# Designing an antibody Fv against a gammaproteobacterial orphan protein

The target is an orphan protein from Gammaproteobacteria, or possibly one domain of it. Its site is mostly helical and mixes aromatic and aliphatic side chains with charged ones. All structures and binding effects described here are inferred by computation, not observed in experiments.

Target sequence: MNNIELSESGNKLAEEIDRLACDYHIKSDQHEILKWEASILWAKSKDLIEDCGLLETLKDSTLLSKWGSYLVKEIPEVAIKVEEFHQHYNRIKSR

Starting Fv: VH: QVQLQESGPGLVKPSETLSLTCTVSGGSISSYYWTWIRQPPGKGLEWIGYIYSREDTSYNPSLKSRVTISVDTSKSQFSLKLSSVTAADTAVYYCATSLGGHPPSRHAMGVWGHGTTVTVSS VL: DIQMTQSPSSVSASVGDRVTITCRASQGFWFKLAWYQQKPGKAPKLLIYAADILQSGVPSRFSGSGSGTDFTLTISSLQPEDFATYYCQQSSNGIYTFGQGTKVEIK

In silico complex, binder last:
Amino acid sequence: MNNIELSESGNKLAEEIDRLACDYHIKSDQHEILKWEASILWAKSKDLIEDCGLLETLKDSTLLSKWGSYLVKEIPEVAIKVEEFHQHYNRIKSR
Amino acid sequence: QVQLQESGPGLVKPSETLSLTCTVSGGSISSYYWTWIRQPPGKGLEWIGYIYSREDTSYNPSLKSRVTISVDTSKSQFSLKLSSVTAADTAVYYCATSLGGHPPSRHAMGVWGHGTTVTVSS
Amino acid sequence: DIQMTQSPSSVSASVGDRVTITCRASQGFWFKLAWYQQKPGKAPKLLIYAADILQSGVPSRFSGSGSGTDFTLTISSLQPEDFATYYCQQSSNGIYTFGQGTKVEIK
């Protein structure tokens, strides 16, 4: 999967997650986690095309790992797709 | 650095409305959780509510019928109104906000005002 | 609403002691827990957020742990400036709740 294909996949996943957030109360933790994850996916998808980098807040590996662990517990079907995208993104950016 | 300063009357009569303002300096007022907390004499901290952006509010369920929090972006201020006050509303009132934009950090209050004492007495 | 219960209400300790304070939640929530230090006449100061992440500028002798319903603040070697009251705060589902406080005093 090349950068363009992965970027399209990331944007599509972000849109699905953003729509899913609407199924939860706006003050809920589920709504907050889904909106934040969608924003990460959009940022990484943009970076794959524009090579513009990520915000410093998205580079904190300790916080991202902790958050990912809680996503697995709360919304496991979403977490699987998100993890696969991030793993592929990391492989491309390590080249 | 973001700095916060509370202002308002120190004495309010029972049944009237307590009105406080927090002035924000050193940063933009948008995109933060602008929060009011109070502390009665000799007691612990009590969350009153927050406002995010201009209209997204959340209030302590025990107070929500009497509380309004609002923002004036042109003045870099946010305000608290607490109606129908009694002696139980006597406290030090703080304004506060987070320093971070991540969901895990945006609800932790990293910056606090100095506090202002409000006494409810006839 | 999630109620937060701190224990102990107070602790008497000497400089150099290890001090442990706990917060227990009435129901489980994610890791959205913060710890604050407050000295008399002053505003609270944030120490820990997200249960175990140290706020910038806070000494490393402070640490947090826990998840679900049981959370702990530890001061590994108490210093003179650490005598204060400590509060936990949860922020799950858009409603914030503080524990009642724990006073750390000089023995």

Numbering runs sequentially along each chain. Binder residues are marked VH or VL, and unmarked residues belong to the target.

At the start, CDR-H3 lies against the target's W36, L63 and W67, while VL W30 and VL F31 meet W67 and Y70. Salt bridges join VH D56 to K27, VH R106 to E32, VL K32 to D29 and E32, and VL D52 to K66. CDR-L3 hydrogen-bonds to K27 and D29. Each trial mutates the baseline, the best design so far, and is compared with it.

## 1. VH D56->T and VL I53->R

With VH D56->T and VL I53->R, the Fv is much less likely to bind, by the model. No reliable pose emerges. Threonine cannot keep the salt bridge to target K27, and arginine puts a charge where isoleucine touched L63, near the positive K66. Either could be responsible, and the baseline stays.

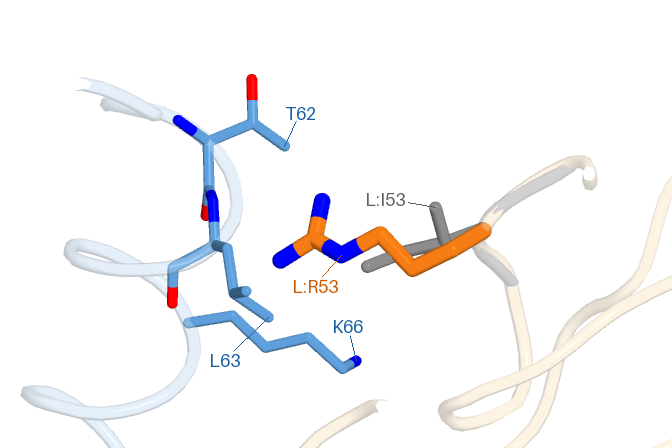
VL I53->R, laid onto the earlier pose near target T62, L63 and K66, with the old side chain gray, the new one orange and target residues blue. Only one of the repeated predictions is pictured each time, with dashes for its possible hydrogen bonds; the text counts only contacts that most of the models share.

## 2. VH H102->Y and VL I53->F

The pair VH H102->Y and VL I53->F is predicted to be deleterious. Tyrosine keeps histidine's contacts with target W36, T57 and L63 but loses its hydrogen bond to the T57 backbone. Phenylalanine reaches T62 and K66 as well as L63. The wider contact apparently does not compensate, and both are dropped.

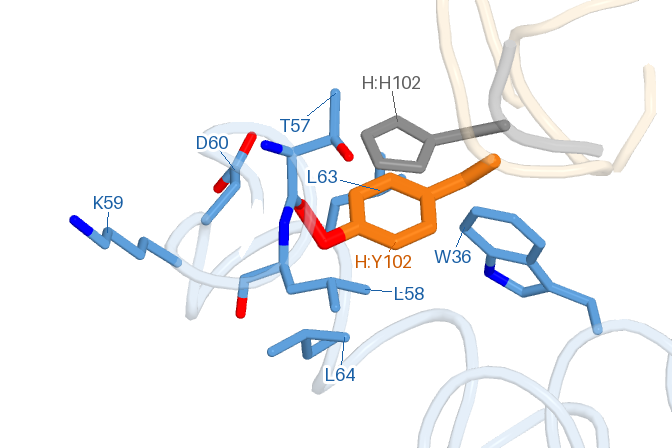
VH H102->Y among target residues including W36, T57 and L63.

## 3. VH G101->E and VH P104->F

Together, VH G101->E and VH P104->F are predicted to be strongly beneficial. Proline touched target L63 and W67, whereas phenylalanine lies against K66, W67 and Y70. A large ring plausibly suits these two aromatics and the lysine's hydrocarbon stem. The glutamate only grazes W36 and T57, and VH H102 trades T57 for W67. The ring is the more evident explanation, though it is not tested alone. Both mutations enter the baseline.

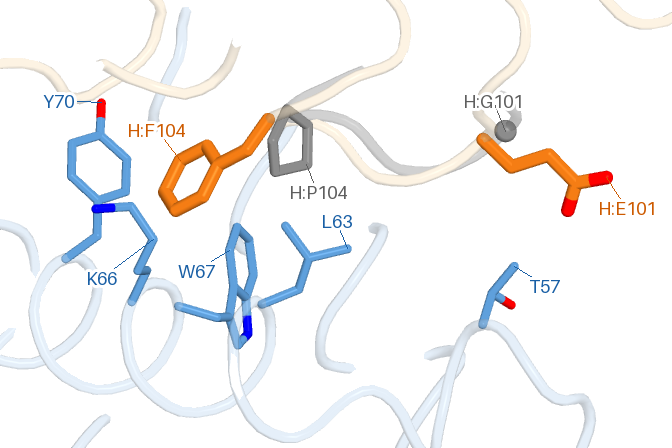
VH P104->F and VH G101->E with target T57, L63, K66, W67 and Y70.

## 4. VH Y50->D and VL D52->I

VH Y50->D with VL D52->I leaves the Fv far less likely to bind, by the model. The complex cannot be placed with confidence. Isoleucine cannot replace the salt bridge to target K66. The tyrosine only brushed K27, but it may help support the binder's loops. Neither mutation is kept.

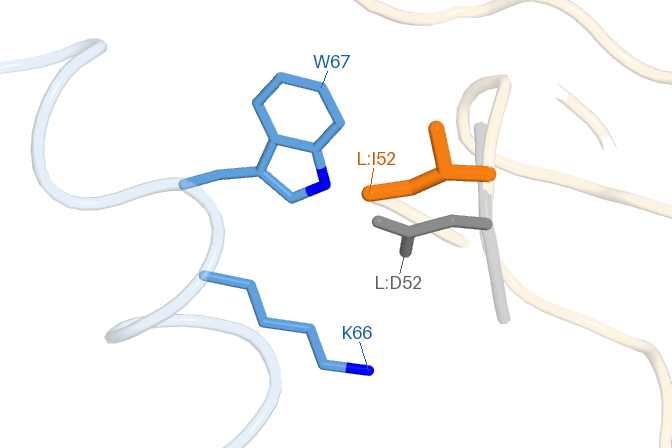
VL D52->I beside target K66 and W67.

## 5. VH E101->P and VH R106->K

Combining VH E101->P and VH R106->K is predicted to be strongly deleterious. Yet proline rests against target T57, and lysine still forms a salt bridge with E32, so the contacts explain little. Proline may constrain the loop, or lysine may be a poor substitute for arginine's broad hydrogen-bonding group. The baseline stands.

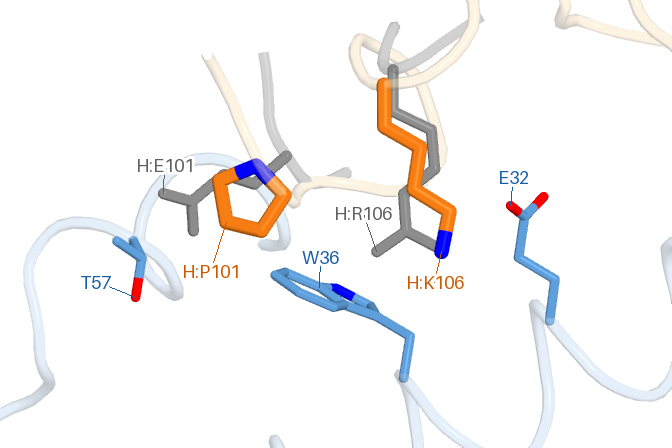
VH E101->P and VH R106->K with target E32, W36 and T57.

## 6. VH P103->N and VL S91->T

After VH P103->N and VL S91->T, binding is much less likely, by the model. There is no dependable pose to inspect. The proline nestled against target E32, W36 and W67, and a polar, more flexible asparagine may suit those tryptophans poorly. The serine was only marginally in contact with D29. Both mutations are discarded.

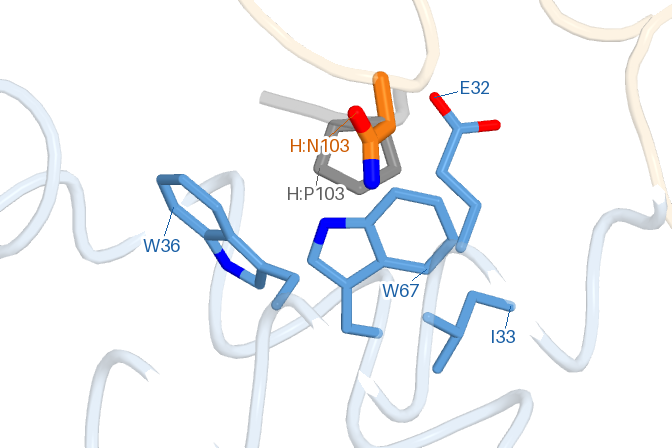
VH P103->N near target E32, I33, W36 and W67.

## 7. VH P103->W and VL S92->N

VH P103->W plus VL S92->N is predicted to be highly deleterious. Tryptophan keeps proline's partners and adds target I33, while asparagine bonds to the backbone of D29, the residue the serine engaged. However, the pose shifts. VL W30 gains D29 and Q30, but VH H102 leaves W36 and L63, and VH T57 loses its hydrogen bond to K27. The added bulk may displace the Fv, and the baseline is retained.

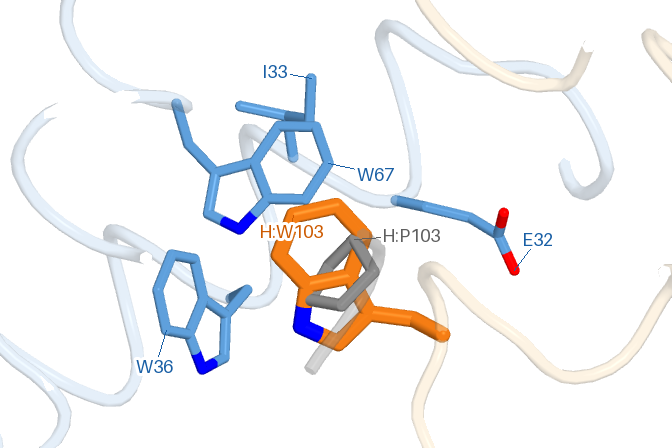
VH P103->W with target E32, I33, W36 and W67.

## 8. VH H102->I and VH R106->F

The variant with VH H102->I and VH R106->F is less likely to bind, by the model. Isoleucine gives up histidine's contacts with target W36, L63 and W67 and merely skims E32. Phenylalanine reaches L63 and W67, but the salt bridge to E32 is gone, and VH F104 loses K66 and Y70. Extra hydrophobicity seems to rearrange the loop's contacts unfavorably, so the pair is set aside.

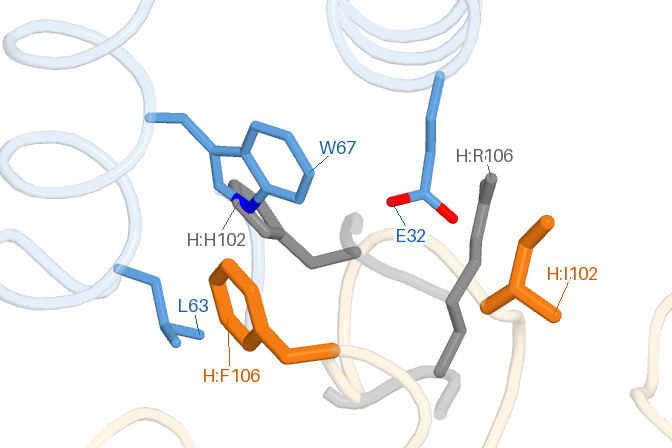
VH H102->I and VH R106->F near target E32, L63 and W67, with the old binder laid onto the new pose.

## 9. VH S53->N and VL W30->E

VH S53->N and VL W30->E are jointly predicted to be beneficial. In the current baseline, the tryptophan's only firm partner is target Y70. Glutamate keeps that contact and adds a salt bridge to K73, a plausible source of the gain. VH position 53 makes no lasting contact before or after, though an indirect effect is possible. Elsewhere, VH S58 gains K27 and VH F104 gains L63. This design becomes the baseline.

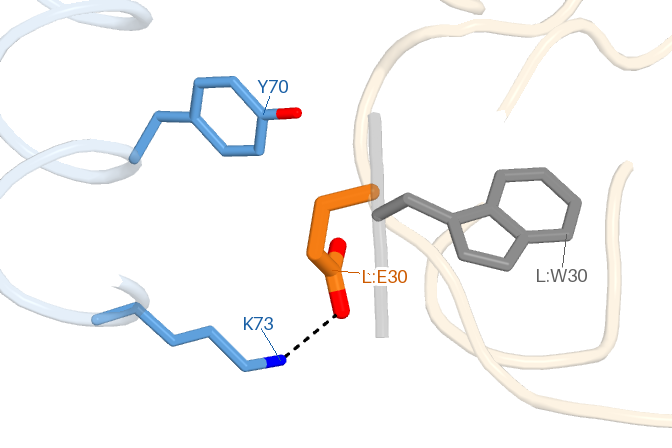
VL W30->E beside target Y70 and K73.

## 10. VH P103->L and VL G94->N

Introducing VH P103->L and VL G94->N makes binding less likely, by the model. Leucine adds target I33 to proline's partners, and asparagine still bonds to the K27 backbone. But VH F104 loses Y70, and VL E30 loses its close fit against K73. Proline and glycine both favor distinctive backbone shapes, which their replacements may disturb. Neither is carried forward.

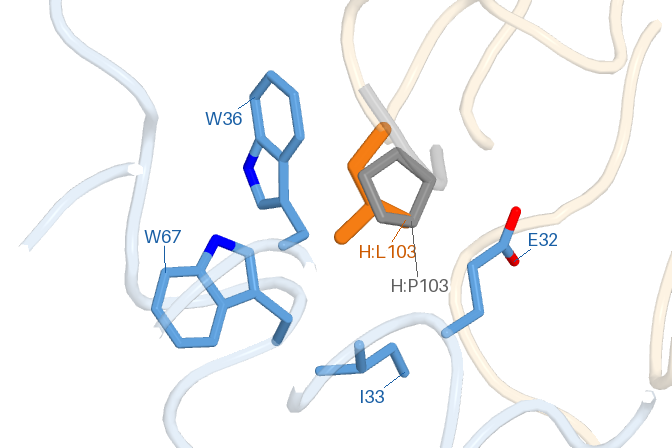
VH P103->L with target E32, I33, W36 and W67.

## 11. VH P103->V and VL I53->Y

The effect of VH P103->V with VL I53->Y is predicted to be strongly deleterious. Valine touches the same target residues as proline, and tyrosine adds L63 to isoleucine's T62 and K66. Meanwhile, VH H102 loses W67 and VH F104 loses Y70. As with the earlier replacements at VH 103, proline's rigidity may be what is missing. The baseline is unchanged.

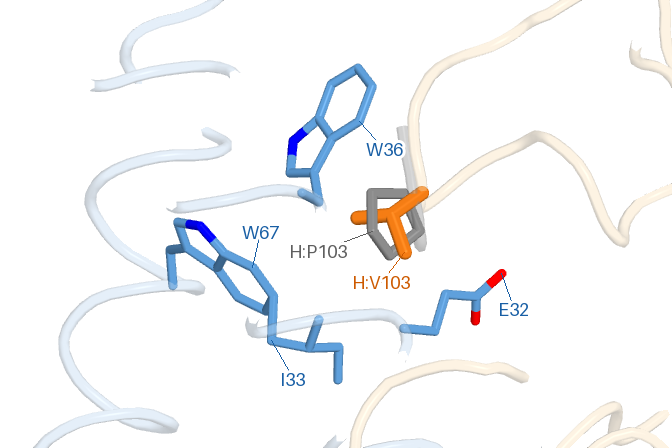
VH P103->V near target E32, I33, W36 and W67.

## 12. VH Y33->G and VH D56->R

Taken together, VH Y33->G and VH D56->R are predicted to be neutral. The tyrosine only grazed target E32, and in this baseline the aspartate scarcely reaches K27. Glycine makes no steady contact, while arginine leans on I26, perhaps offsetting hydrogen bonds lost from VH T57 and VL S92. An acid at VH 56 thus appears dispensable here. With no gain, the baseline stays.

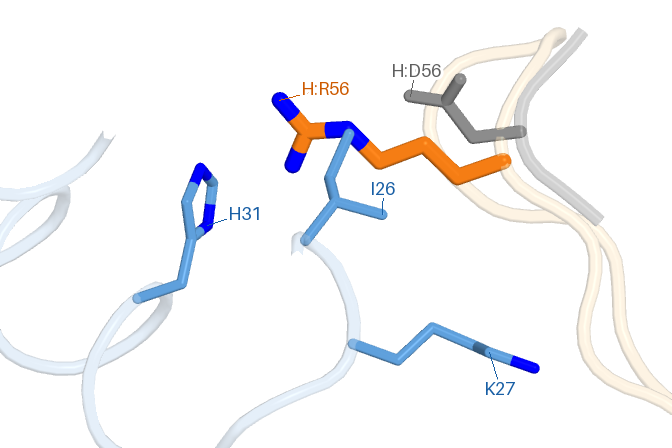
VH D56->R near target I26, K27 and H31.

## 13. VL A50->D and VL N93->E

An Fv carrying VL A50->D and VL N93->E is far less likely to bind, by the model. Aspartate turns a glancing contact with target K66 into a salt bridge, but VH F104 loses K66 and Y70. Glutamate preserves asparagine's backbone-mediated hydrogen bonds with D29 while placing a negative charge beside that acid. Repulsion and the displaced ring could each outweigh the new bridge. Both mutations are dropped.

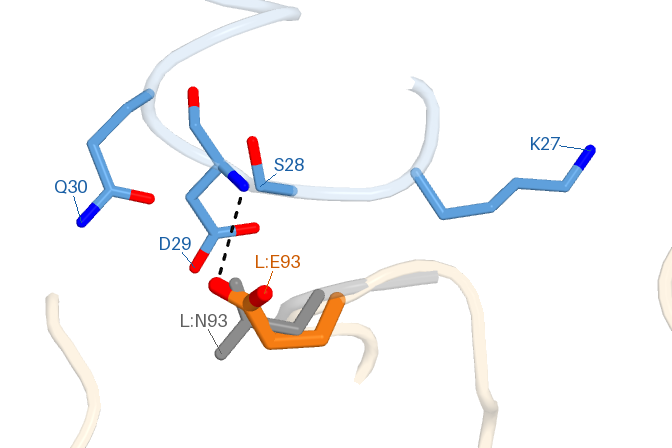
VL N93->E with target K27, S28, D29 and Q30.

## 14. VL E30->D and VL N93->Y

VL E30->D paired with VL N93->Y is predicted to be highly deleterious. The shorter aspartate loses target Y70 and the K73 salt bridge, and sits near the like-charged E74. Tyrosine keeps S28 but forfeits asparagine's hydrogen bonds with D29. Two polar anchors vanish at once, which probably explains the result. The baseline holds.

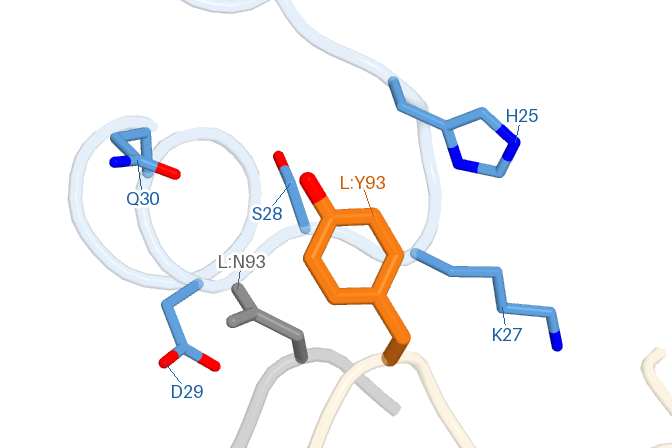
VL N93->Y near target H25, K27, S28, D29 and Q30.

## 15. VH F104->Y and VL S92->D

By the model, VH F104->Y and VL S92->D make the Fv much less likely to bind. Tyrosine hydrogen-bonds to the backbone of target K66 and W67 but loses Y70, while VH H102 and VH P103 both leave W67. Aspartate loses serine's hydrogen bond to D29, an unsuitable partner for another acid. Satisfying the new hydroxyl may come at the expense of the surrounding fit. The pair is not kept.

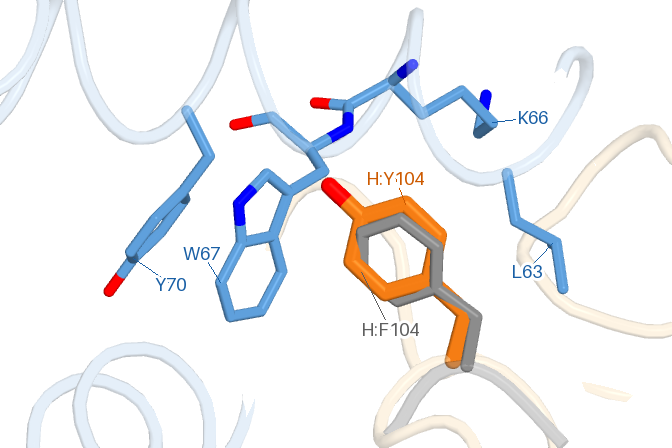
VH F104->Y with target L63, K66, W67 and Y70.

## 16. VH E101->G and VL E30->W

The reversions VH E101->G and VL E30->W are predicted to be deleterious. VH position 101 just brushes target W36 with either residue. Tryptophan touches Y70 and K73 but cannot form the salt bridge. This supports a role for charge at VL 30 without isolating it, and both glutamates remain in the baseline.

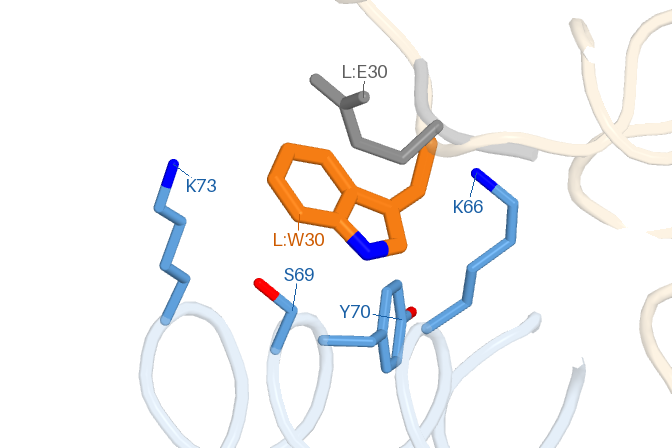
VL E30->W near target K66, S69, Y70 and K73.

## 17. VH S58->Q and VH R106->K

With VH S58->Q and VH R106->K, binding is far less likely, by the model. Glutamine weakens serine's contact with target K27, and VL G94 loses its backbone bond there. Lysine again bridges to E32, but VH H107 no longer hydrogen-bonds to it. Both lysine variants fare poorly in the predictions, suggesting that charge alone is insufficient at VH 106. The baseline is retained.

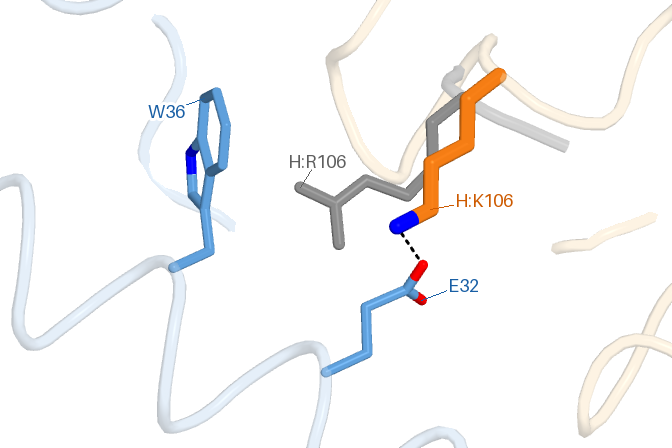
VH R106->K beside target E32 and W36.

## 18. VL F31->Y and VL Y49->W

The combination of VL F31->Y and VL Y49->W is predicted to be beneficial. At VL 31, tyrosine preserves phenylalanine's contacts with target K66 and Y70. At framework position VL 49, where tyrosine had no stable contact, the larger tryptophan reaches L63. Covering this leucine may supply the gain, although the two mutations are not separated. Both are carried forward.

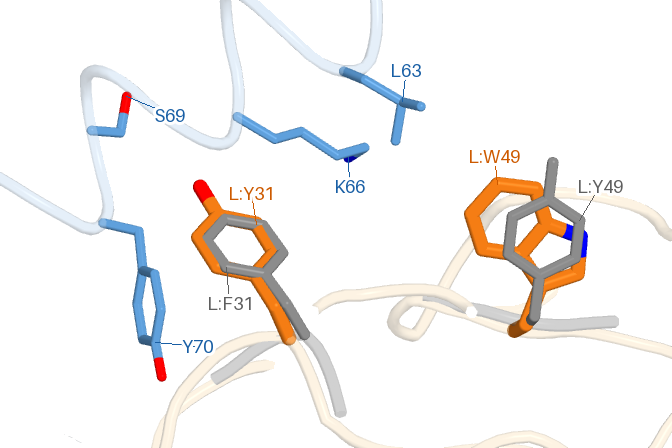
VL F31->Y and VL Y49->W with target L63, K66, S69 and Y70.

## The resulting design

The design from trial 18 is the best overall. Its interface is modelled with confidence, and it is much more likely to bind than the starting Fv, by the model. It carries VH S53->N, VH G101->E, VH P104->F, VL W30->E, VL F31->Y and VL Y49->W.

Final Fv: VH: QVQLQESGPGLVKPSETLSLTCTVSGGSISSYYWTWIRQPPGKGLEWIGYIYNREDTSYNPSLKSRVTISVDTSKSQFSLKLSSVTAADTAVYYCATSLGEHPFSRHAMGVWGHGTTVTVSS VL: DIQMTQSPSSVSASVGDRVTITCRASQGFEYKLAWYQQKPGKAPKLLIWAADILQSGVPSRFSGSGSGTDFTLTISSLQPEDFATYYCQQSSNGIYTFGQGTKVEIK

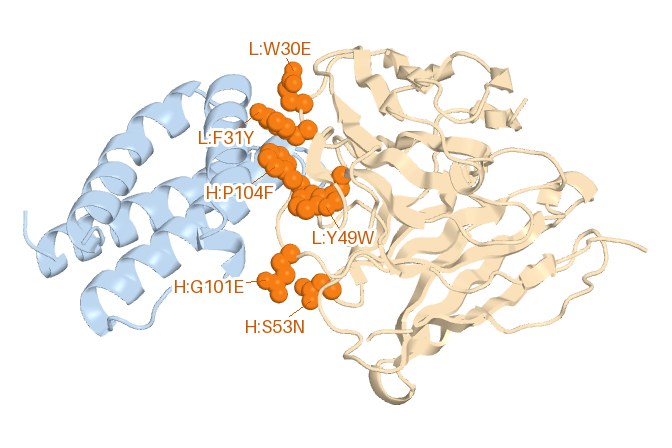
The final complex, with the target pale blue, the binder pale orange and side chains that differ from the start as orange spheres.

## What the target wants

The predictions favor a close-fitting set of rings over target W36, L63, W67 and Y70. Histidine at VH 102, proline at VH 103 and phenylalanine at VH 104 form its center, flanked by tyrosine at VL 31 and tryptophan at VL 49.

Around this patch, they favor complementary charges: VH R106 and VL K32 facing E32 and D29, VL D52 facing K66, and a glutamate at VL 30, long enough to reach K73. VH H107 adds a hydrogen bond to E32. Small, uncharged residues at VL 92 to 94 suit the stretch from K27 to D29, while VH D56 appears more negotiable.

The predictions disfavor replacing VH P103, substituting lysine for VH R106, adding a hydroxyl to VH F104, enlarging VL I53, and placing acids beside target D29. Because every trial changes two positions, these single-residue preferences remain inferences. Above all, the predictions favor new contacts that leave the neighboring ones intact.